Mutating a minibinder against a Clostridium recombinase zinc beta ribbon domain-containing protein

Target sequence: MNYNYLFTKLIKCYCGGNYRGKLERKVPSYICSKYSNYGSCTRRKVKEDLLLYYVERFCREQGITFEKNIYFIHEIVDIITVNEEGKTTIKYKNGEEQKIS

Starting binder: DIIEIIEDFLKDKGPPKIRRKARTIVSSFLRALSGGSPSESFGSDISAEKLRKMSPNALAFLITSALRKEGAISKEEAKEAVQKIKEAIEEIMS

Predicted structure:
């Protein structure tokens, strides 16, 4: 039984690694996949519901209807980055950014 | 006509040269939706096949982004532009 991660391949770590989808108690989230030995790195878990909340808010601000599917999300989101302080930023294909804490 | 709707939206925006360029970009994009081939003036890797698979919301968002890049509309004008373009796309696809 496979969960389809809506933000697959969109989340990049400051370390150069990619975040991968993970289910914790059936809750989808994302963690850096190659960052096992970086002791001071924040293995920041980014919950899918949090990303969805901000993408939906972005859509409302842009005047478009949010569509909860991987194709729509990948068409409007450019990249999501998690910096060394653990702050997550969603960059959209129109050049705008959302910083989520 | 969808081109007329977009031209009306653009009539007060920017210098004439920029407006003509924006109309060309939008016309090429909409022509591709109607079964034609888009021109390479998009400056992106978007193919005609991909364009036809996209939702009207995503298409309107991307067209508006292109218009902003060309200087045809401002960031503040983008929300109104997205709505007008989305409505135009939905008419074509209905």
């Amino acid at each position: 039984m496979n969960y389809n991660y809506l933000f697959t391949k969109l989340i990049k770590c400051y370390c150069g690694g990619n975040y991968r989808g993970k289910l914790e108690r059936k809750v989808p989230s994302y963690i850096c996949s190659k960052y096992s030995n970086y002791g001071s790195c924040t293995r920041r878990k980014v919950k899918e519901d949090l990303l969805l909340y901000y993408v939906e808010r972005f859509c409302r601000e842009q005047g478009i209807t949010f569509e909860k599917n991987i194709y729509f999300i990948h068409e409007i989101v450019d990249i999501i980055t998690v910096n060394e302080e653990g702050k997550t930023t969603i960059k959209y294909k129109n050049g705008e950014e959302q910083k989520i804490s | 006509d969808i081109i007329e709707i977009i031209e009306d939206f653009l009539k007060d925006k920017g210098p004439p040269k920029i407006r003509r360029k924006a109309r060309t970009i939008v016309s090429s994009f909409l022509r591709a939706l109607s079964g034609g081939s888009p021109s390479e003036s998009f400056g992106s890797d978007i193919s005609a096949e991909k364009l036809r698979k996209m939702s009207p919301n995503a298409l309107a968002f991307l067209i508006t982004s292109a218009l902003r890049k060309e200087g045809a509309i401002s960031k503040e004008e983008a929300k109104e532009a997205v709505q007008k373009i989305k409505e135009a796309i939905e008419e074509i696809m209905s």

All structures and effects below are model-based predictions, and none has been tested by experiment.

Trial 1 makes A58R, F61M, K75P and K79R in the starting binder, and our model estimates that they greatly diminish binding. The variant cannot be placed reliably on the target. Originally, binder F61 in helix 4 lies against target F58, Q62, I64, I76, K93 and N94, while binder A58 meets target F72 and E75. Methionine may fill the ring's space poorly, arginine may crowd its neighbours, and proline could distort helix 5.

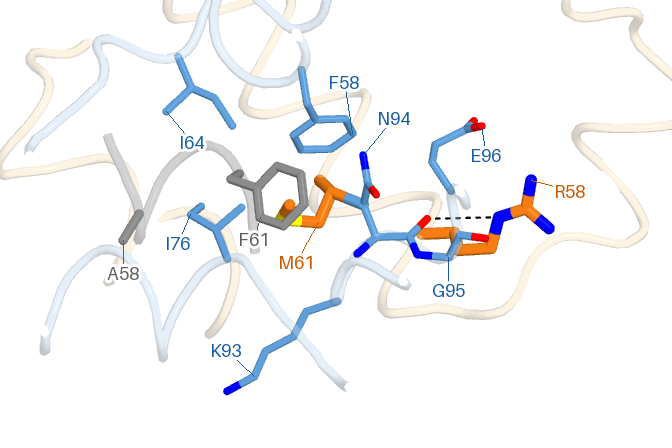
F61M and A58R near target F58, I64 and I76, with old side chains gray, new ones orange and target residues blue. These views use one predicted model apiece and draw its polar contacts as dashes; the text goes by what most predictions agree on, which may be fewer bonds.

Trial 2 edits the starting binder by M54L, A58H, R68T and Q83L, and it is predicted to bind much less strongly. No dependable pose emerges. Binder R68 in helix 4 had formed a salt bridge with target E96, which neutral threonine cannot replace. Both M54 and A58 of the binder had rested on target E75, so reshaping them may add to the loss.

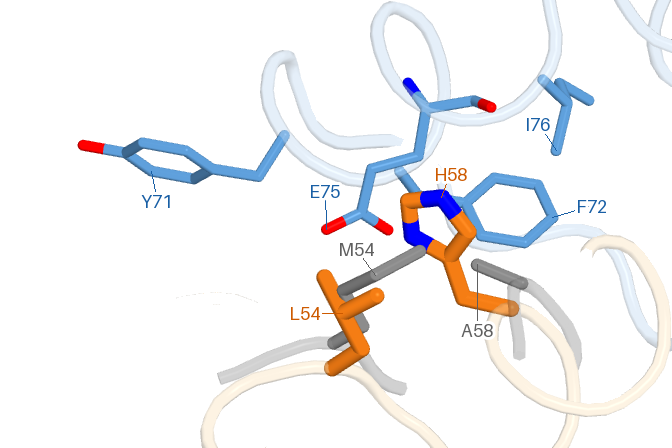
A58H and M54L, overlaid on the earlier pose, near target F72 and E75.

In trial 3, introducing M54V, S55W, F61T and R68G is expected to lower binding sharply. The complex becomes uncertain. Binder S55, in the loop before helix 4, had hydrogen-bonded to target E67, and tryptophan is an unwieldy substitute for a small hydroxyl. The aromatic ring at binder position 61 and the charge at 68 also go, leaving several plausible causes.

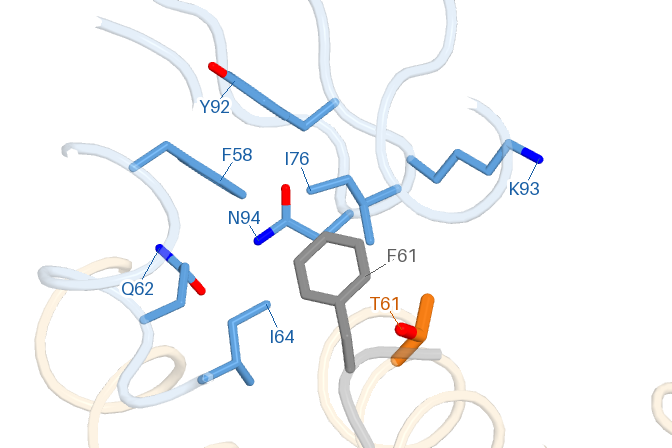
F61T, overlaid on the earlier pose, near target F58, I64 and I76.

Trial 4 combines M54H, F61M, R68N and V82T, which our calculations predict to weaken binding greatly. The binder finds no trustworthy position. Its V82, in helix 5, had contacted target I64, and threonine puts a hydroxyl against that hydrophobic side chain. This may matter, but binder F61 and R68 are again replaced too.

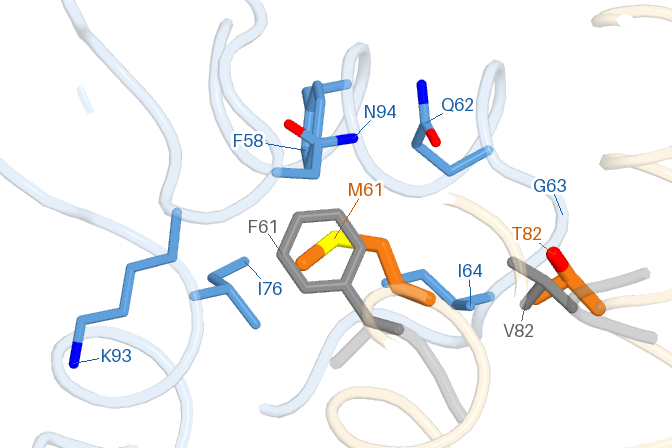
F61M and V82T near target F58, I64 and I76.

Trial 5 tries N57K, K75G and Q83N, giving a binder likely to be far looser than the starting design. Its docking is unresolved. Binder N57 in helix 4 had nestled against target I64, T65 and F72, hydrogen-bonding to the T65 backbone and to E67. Lysine could complement that acid, but probably cannot reproduce the short amide's geometry. Glycine may also destabilize helix 5.

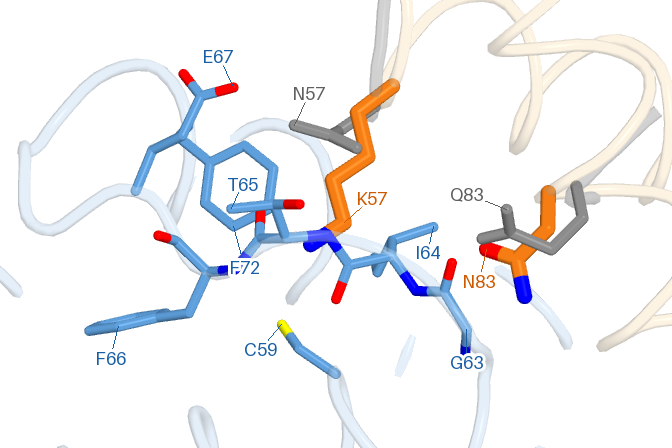
N57K and Q83N, overlaid on the earlier pose, near target T65, E67 and F72.

In trial 6, introducing E7D, A58L, K79R and Q83R keeps predicted affinity about the same. Binder L58 retains alanine's contacts with target F72 and E75 and adds Y71, so a larger hydrophobic residue can fit here. Binder R79 in helix 5 touches target G63, as lysine did, and adds a hydrogen bond to the target R60 backbone. Binder D7 and R83 make no lasting contact. Elsewhere, binder K50 gains a salt bridge with target E75, while binder F61 loses target Q62 and binder L62 loses target K93. Gains and losses may cancel, and the starting binder remains the best design so far.

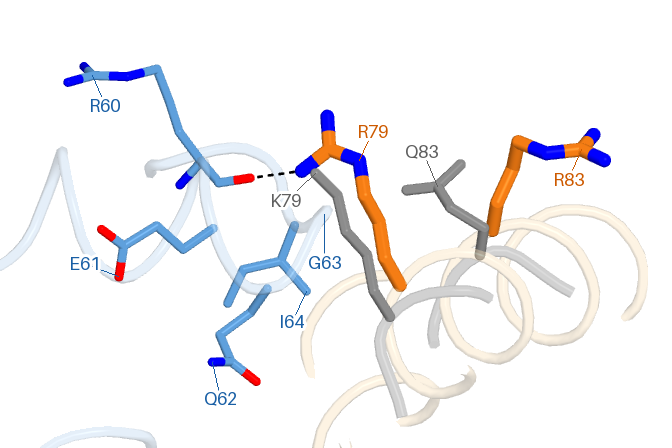
K79R and Q83R near target R60 and G63.

Trial 7 pairs L62F with R68Y, and our model estimates a large drop in binding. It offers no convincing arrangement of the two chains. Binder L62 in helix 4 had leaned on target K93, where phenylalanine may be too bulky. Tyrosine at binder position 68 has no positive charge for target E96.

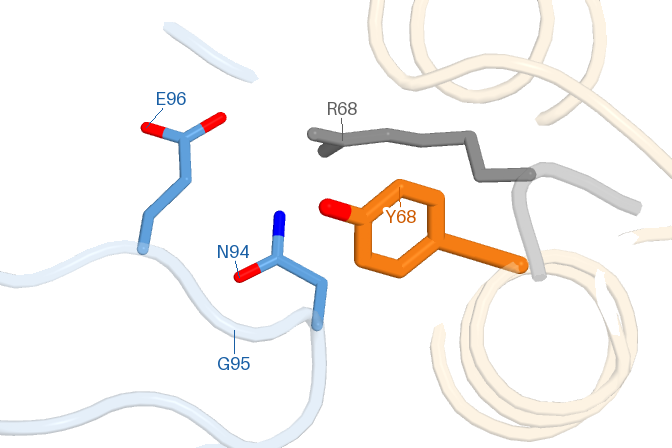
R68Y near target N94, G95 and E96.

If the starting binder is edited by S55N and K79L, as in trial 8, it is expected to bind far less strongly. The pose is again uncertain. Asparagine can donate a hydrogen bond, but its extra length may misalign the one binder S55 made to target E67. Leucine at binder position 79 offers nothing polar to the backbone around target G63. Either could be responsible.

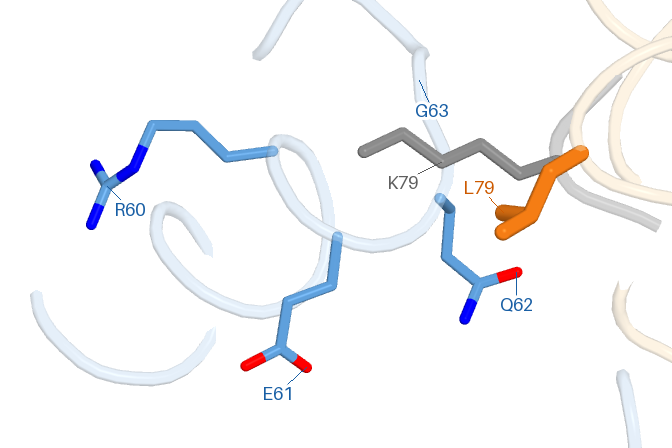
K79L near target E61, Q62 and G63.

Trial 9 introduces A58S, K75M, V82L and Q83E, which should lower binding greatly, according to the model. No reliable complex results. Binder A58 and V82 had offered small nonpolar surfaces to target F72 and I64, respectively; serine adds polarity and leucine changes the branching. Binder K75 and Q83 had only grazed the target, so their old contacts explain little.

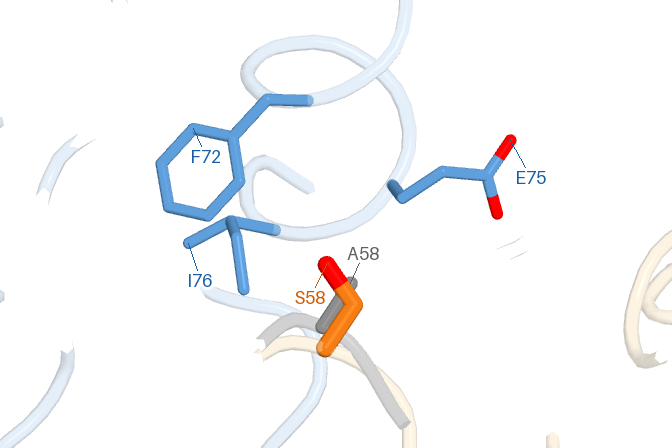
A58S near target F72, E75 and I76.

In trial 10, K17E, K50R, S65A and V82I are predicted to strengthen binding. Binder I82 keeps valine's contact with target I64 and also reaches Q62, plausibly through its extra methyl group. Binder A65 touches target N94 as serine did, and alanine may help stabilize helix 4. Binder R50 in helix 3 now brushes target H74 and E75, while position 17 stays off the interface. No single mutation can be credited, and all four enter the best design so far.

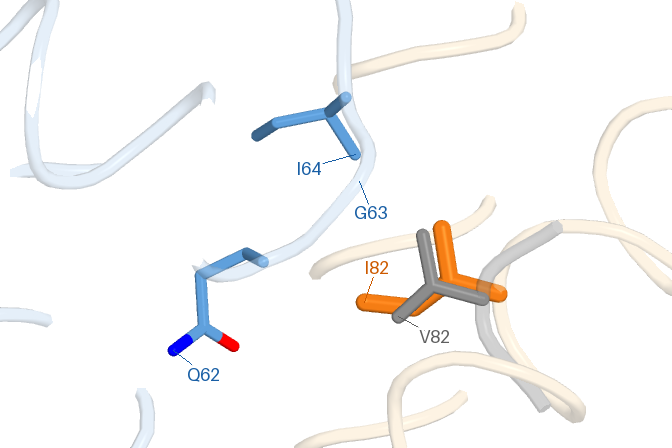
V82I near target Q62, G63 and I64.

Trial 11 adds L51V and K79R, and the binder is likely tighter than the best design so far. Binder R79 keeps lysine's contact with target G63 and gains hydrogen bonds to the backbone of target R60 and E61. Arginine's several donors suit backbone carbonyls near the end of a helix. This is a plausible explanation, though K79R is never tried alone, and binder V51, which makes no consistent contact, could act through the fold. Both are carried forward.

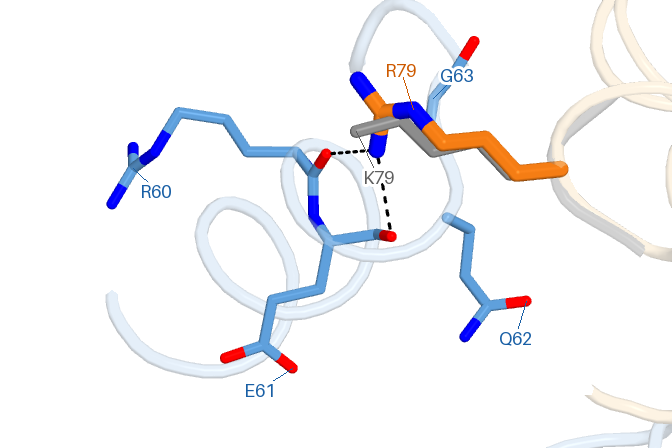
K79R near target R60, E61 and G63.

In trial 12, introducing S41E, L62V, E70Q and A81I raises predicted affinity. Binder position 62 gives up target K93 and only skims E75, and the other three have no persistent target contact before or after. Binder R68 and K75 now both lie against target E96, with K75 adding a salt bridge, while binder R79 loses its bond to target R60. The gain may come from a small shift in how the binder sits. This variant becomes the best design so far.

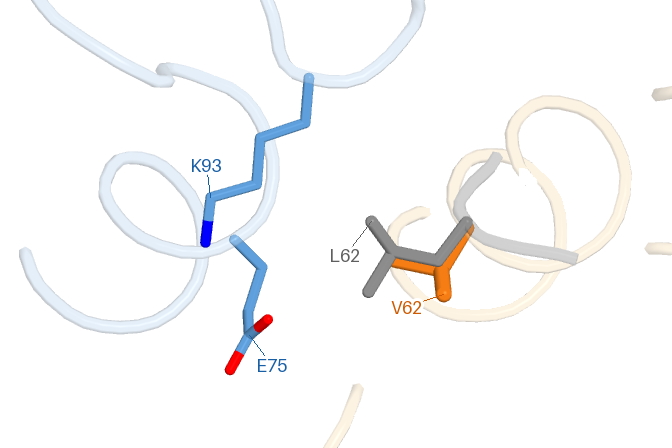
L62V near target E75 and K93.

Trial 13 makes F61R, A65D and R79L, and our model estimates greatly diminished binding. It cannot settle on a pose. Arginine brings a charge to where binder F61 met hydrophobic target F58, I64 and I76, and aspartate brings another to where binder A65 met target N94. Burying either is probably costly. Binder L79 also cannot make arginine's bond to the target E61 backbone.

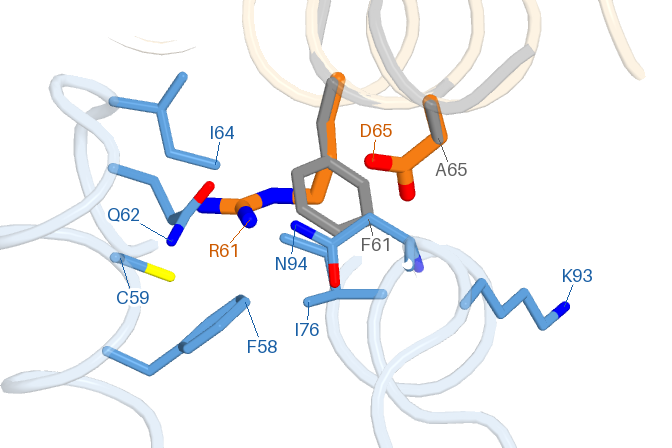
F61R and A65D, overlaid on the earlier pose, near target F58, I76 and N94.

Edited by K75Q and R79M in trial 14, the binder is expected to bind less strongly. Binder Q75 trades the salt bridge with target E96 for a hydrogen bond to target Q62. Binder M79 loses the backbone bond to target E61 and keeps only faint contact with E61 and Q62. Binder N57, R68 and I82 also lose some packing. The two basic side chains appear to hold helix 5 better than this neutral pair, so they stay.

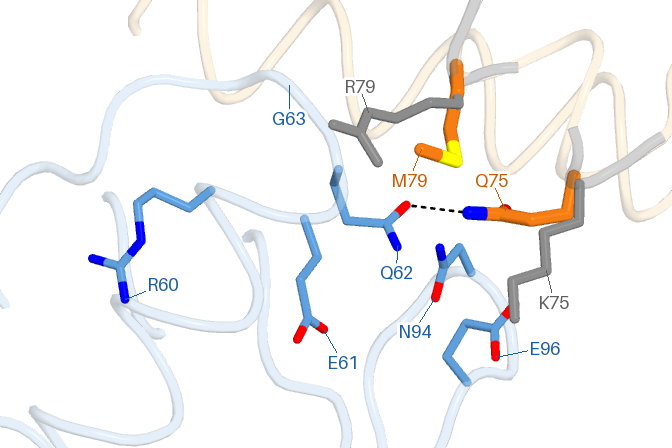
R79M and K75Q near target E61, Q62 and E96.

Trial 15 introduces S55E and A65F, which are predicted to lower binding steeply. The binder's placement becomes unreliable. Glutamate replaces the binder's hydrogen bond donor to target E67 with a like charge, inviting repulsion. Phenylalanine may also crowd target N94, which alanine already touched.

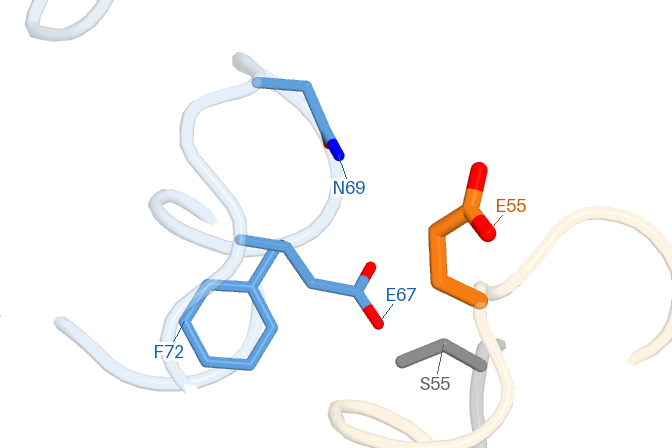
S55E near target E67, N69 and F72.

In trial 16, F61M, R68Q, I82L and K86H are computed to weaken binding greatly. No credible pose is found. Although the first three look conservative, they remove the binder's ring from beside target F58, its arginine from target E96 and its beta-branched side chain from target I64. Binder K86 had no regular contact to lose.

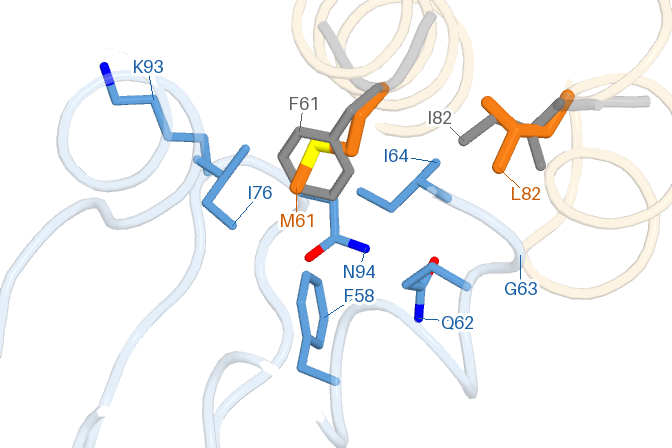
F61M and I82L near target F58, G63 and I64.

Trial 17 combines F61T, A65S, R68S and R79G, leaving a binder likely far looser than the best design so far. The complex is poorly defined. Serine at binder position 65 was present at the start, so it seems the least likely cause. The other three shrink the side chains that reached the target's hydrophobic patch, its E96 and its E61 backbone.

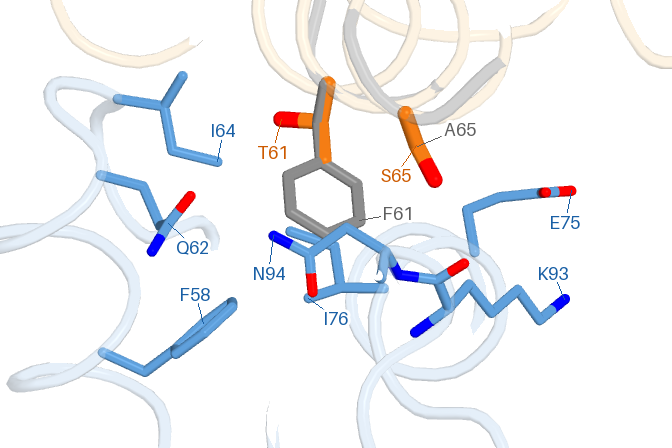
F61T and A65S, overlaid on the earlier pose, near target F58, I76 and N94.

In trial 18, introducing I18K, K53N and Q83R raises the predicted affinity. Binder positions 18 and 53 stay clear of the target, and R83 only grazes target G63, as glutamine did. Binder K75 even loses its salt bridge with target E96. The contacts do not explain the gain, but all three mutations join the best design so far.

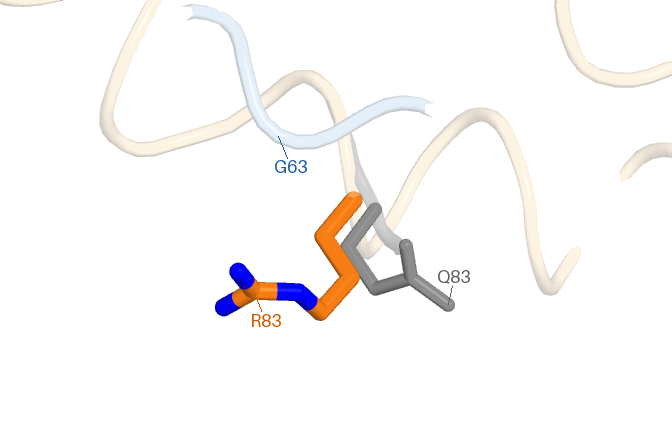
Q83R near target G63.

Trial 19 makes F61Y, A65W and R68H, and our model estimates a large loss of binding. Here the contacts are defined. Binder Y61 keeps most of phenylalanine's neighbours, exchanges target Q62 for K93, and hydrogen-bonds to the backbone of target I76, K93 and N94. Binder W65 still touches target N94, but binder H68 loses target E96 altogether. The new bonds apparently do not offset the lost salt bridge or any strain from the larger rings, and the mutations are dropped.

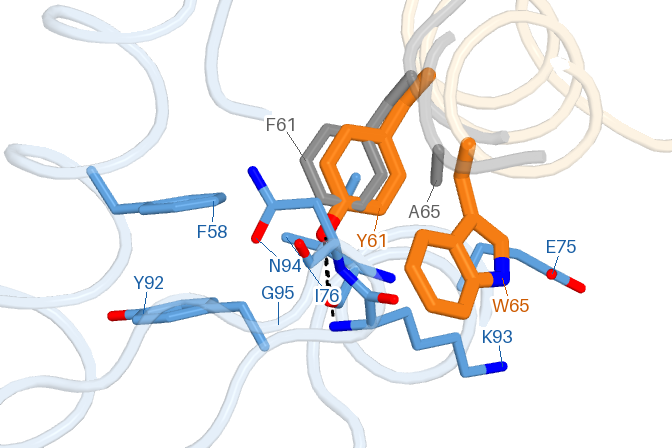
F61Y and A65W near target I76, K93 and N94.

The best design overall comes from trial 18. It carries the mutations of trials 10, 11, 12 and 18, has a confidently modelled interface and is predicted to bind far better than the starting binder.

Final binder: DIIEIIEDFLKDKGPPEKRRKARTIVSSFLRALSGGSPSEEFGSDISAERVRNMSPNALAFVITAALRKQGAISKEEAREIIRKIKEAIEEIMS

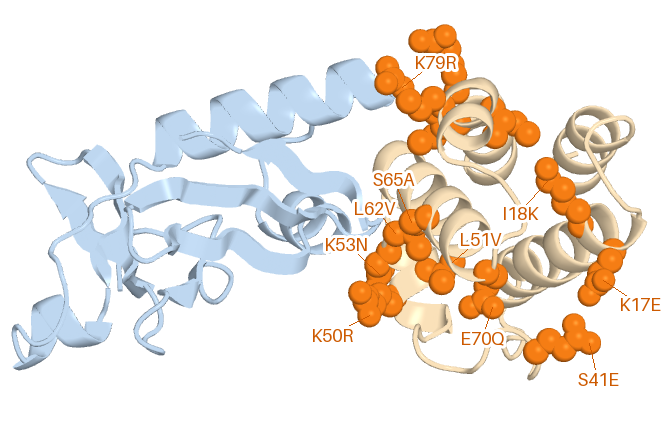
The final complex, with the target pale blue, the binder pale orange and side chains that differ from the start as orange spheres.

The predictions favor a hydrophobic centre bordered by well-placed polar groups, although mutations always came in sets, so individual roles are inferred. The binder should keep F61 against target F58, I64 and I76, and R68 paired with target E96; every variant replacing either fares far worse. Short polar side chains, binder S55 and N57, suit target E67 and the T65 backbone. Binder M54 rests on target E75, and target F72 accepts alanine or leucine at binder position 58. Alanine at binder position 65 suits target N94, and isoleucine at 82 suits target I64.

Around the edge, the predictions lean toward basic binder residues. R50 forms a salt bridge with target E75, though it sits near the like charge of target K93, and K75 lies against target E96. R79 can reach the target backbone, but is not among the final design's main contacts. The changes to avoid are charge or lost bulk at binder position 61, neutral residues at 68, an acid facing target E67, and large or charged side chains at binder position 65.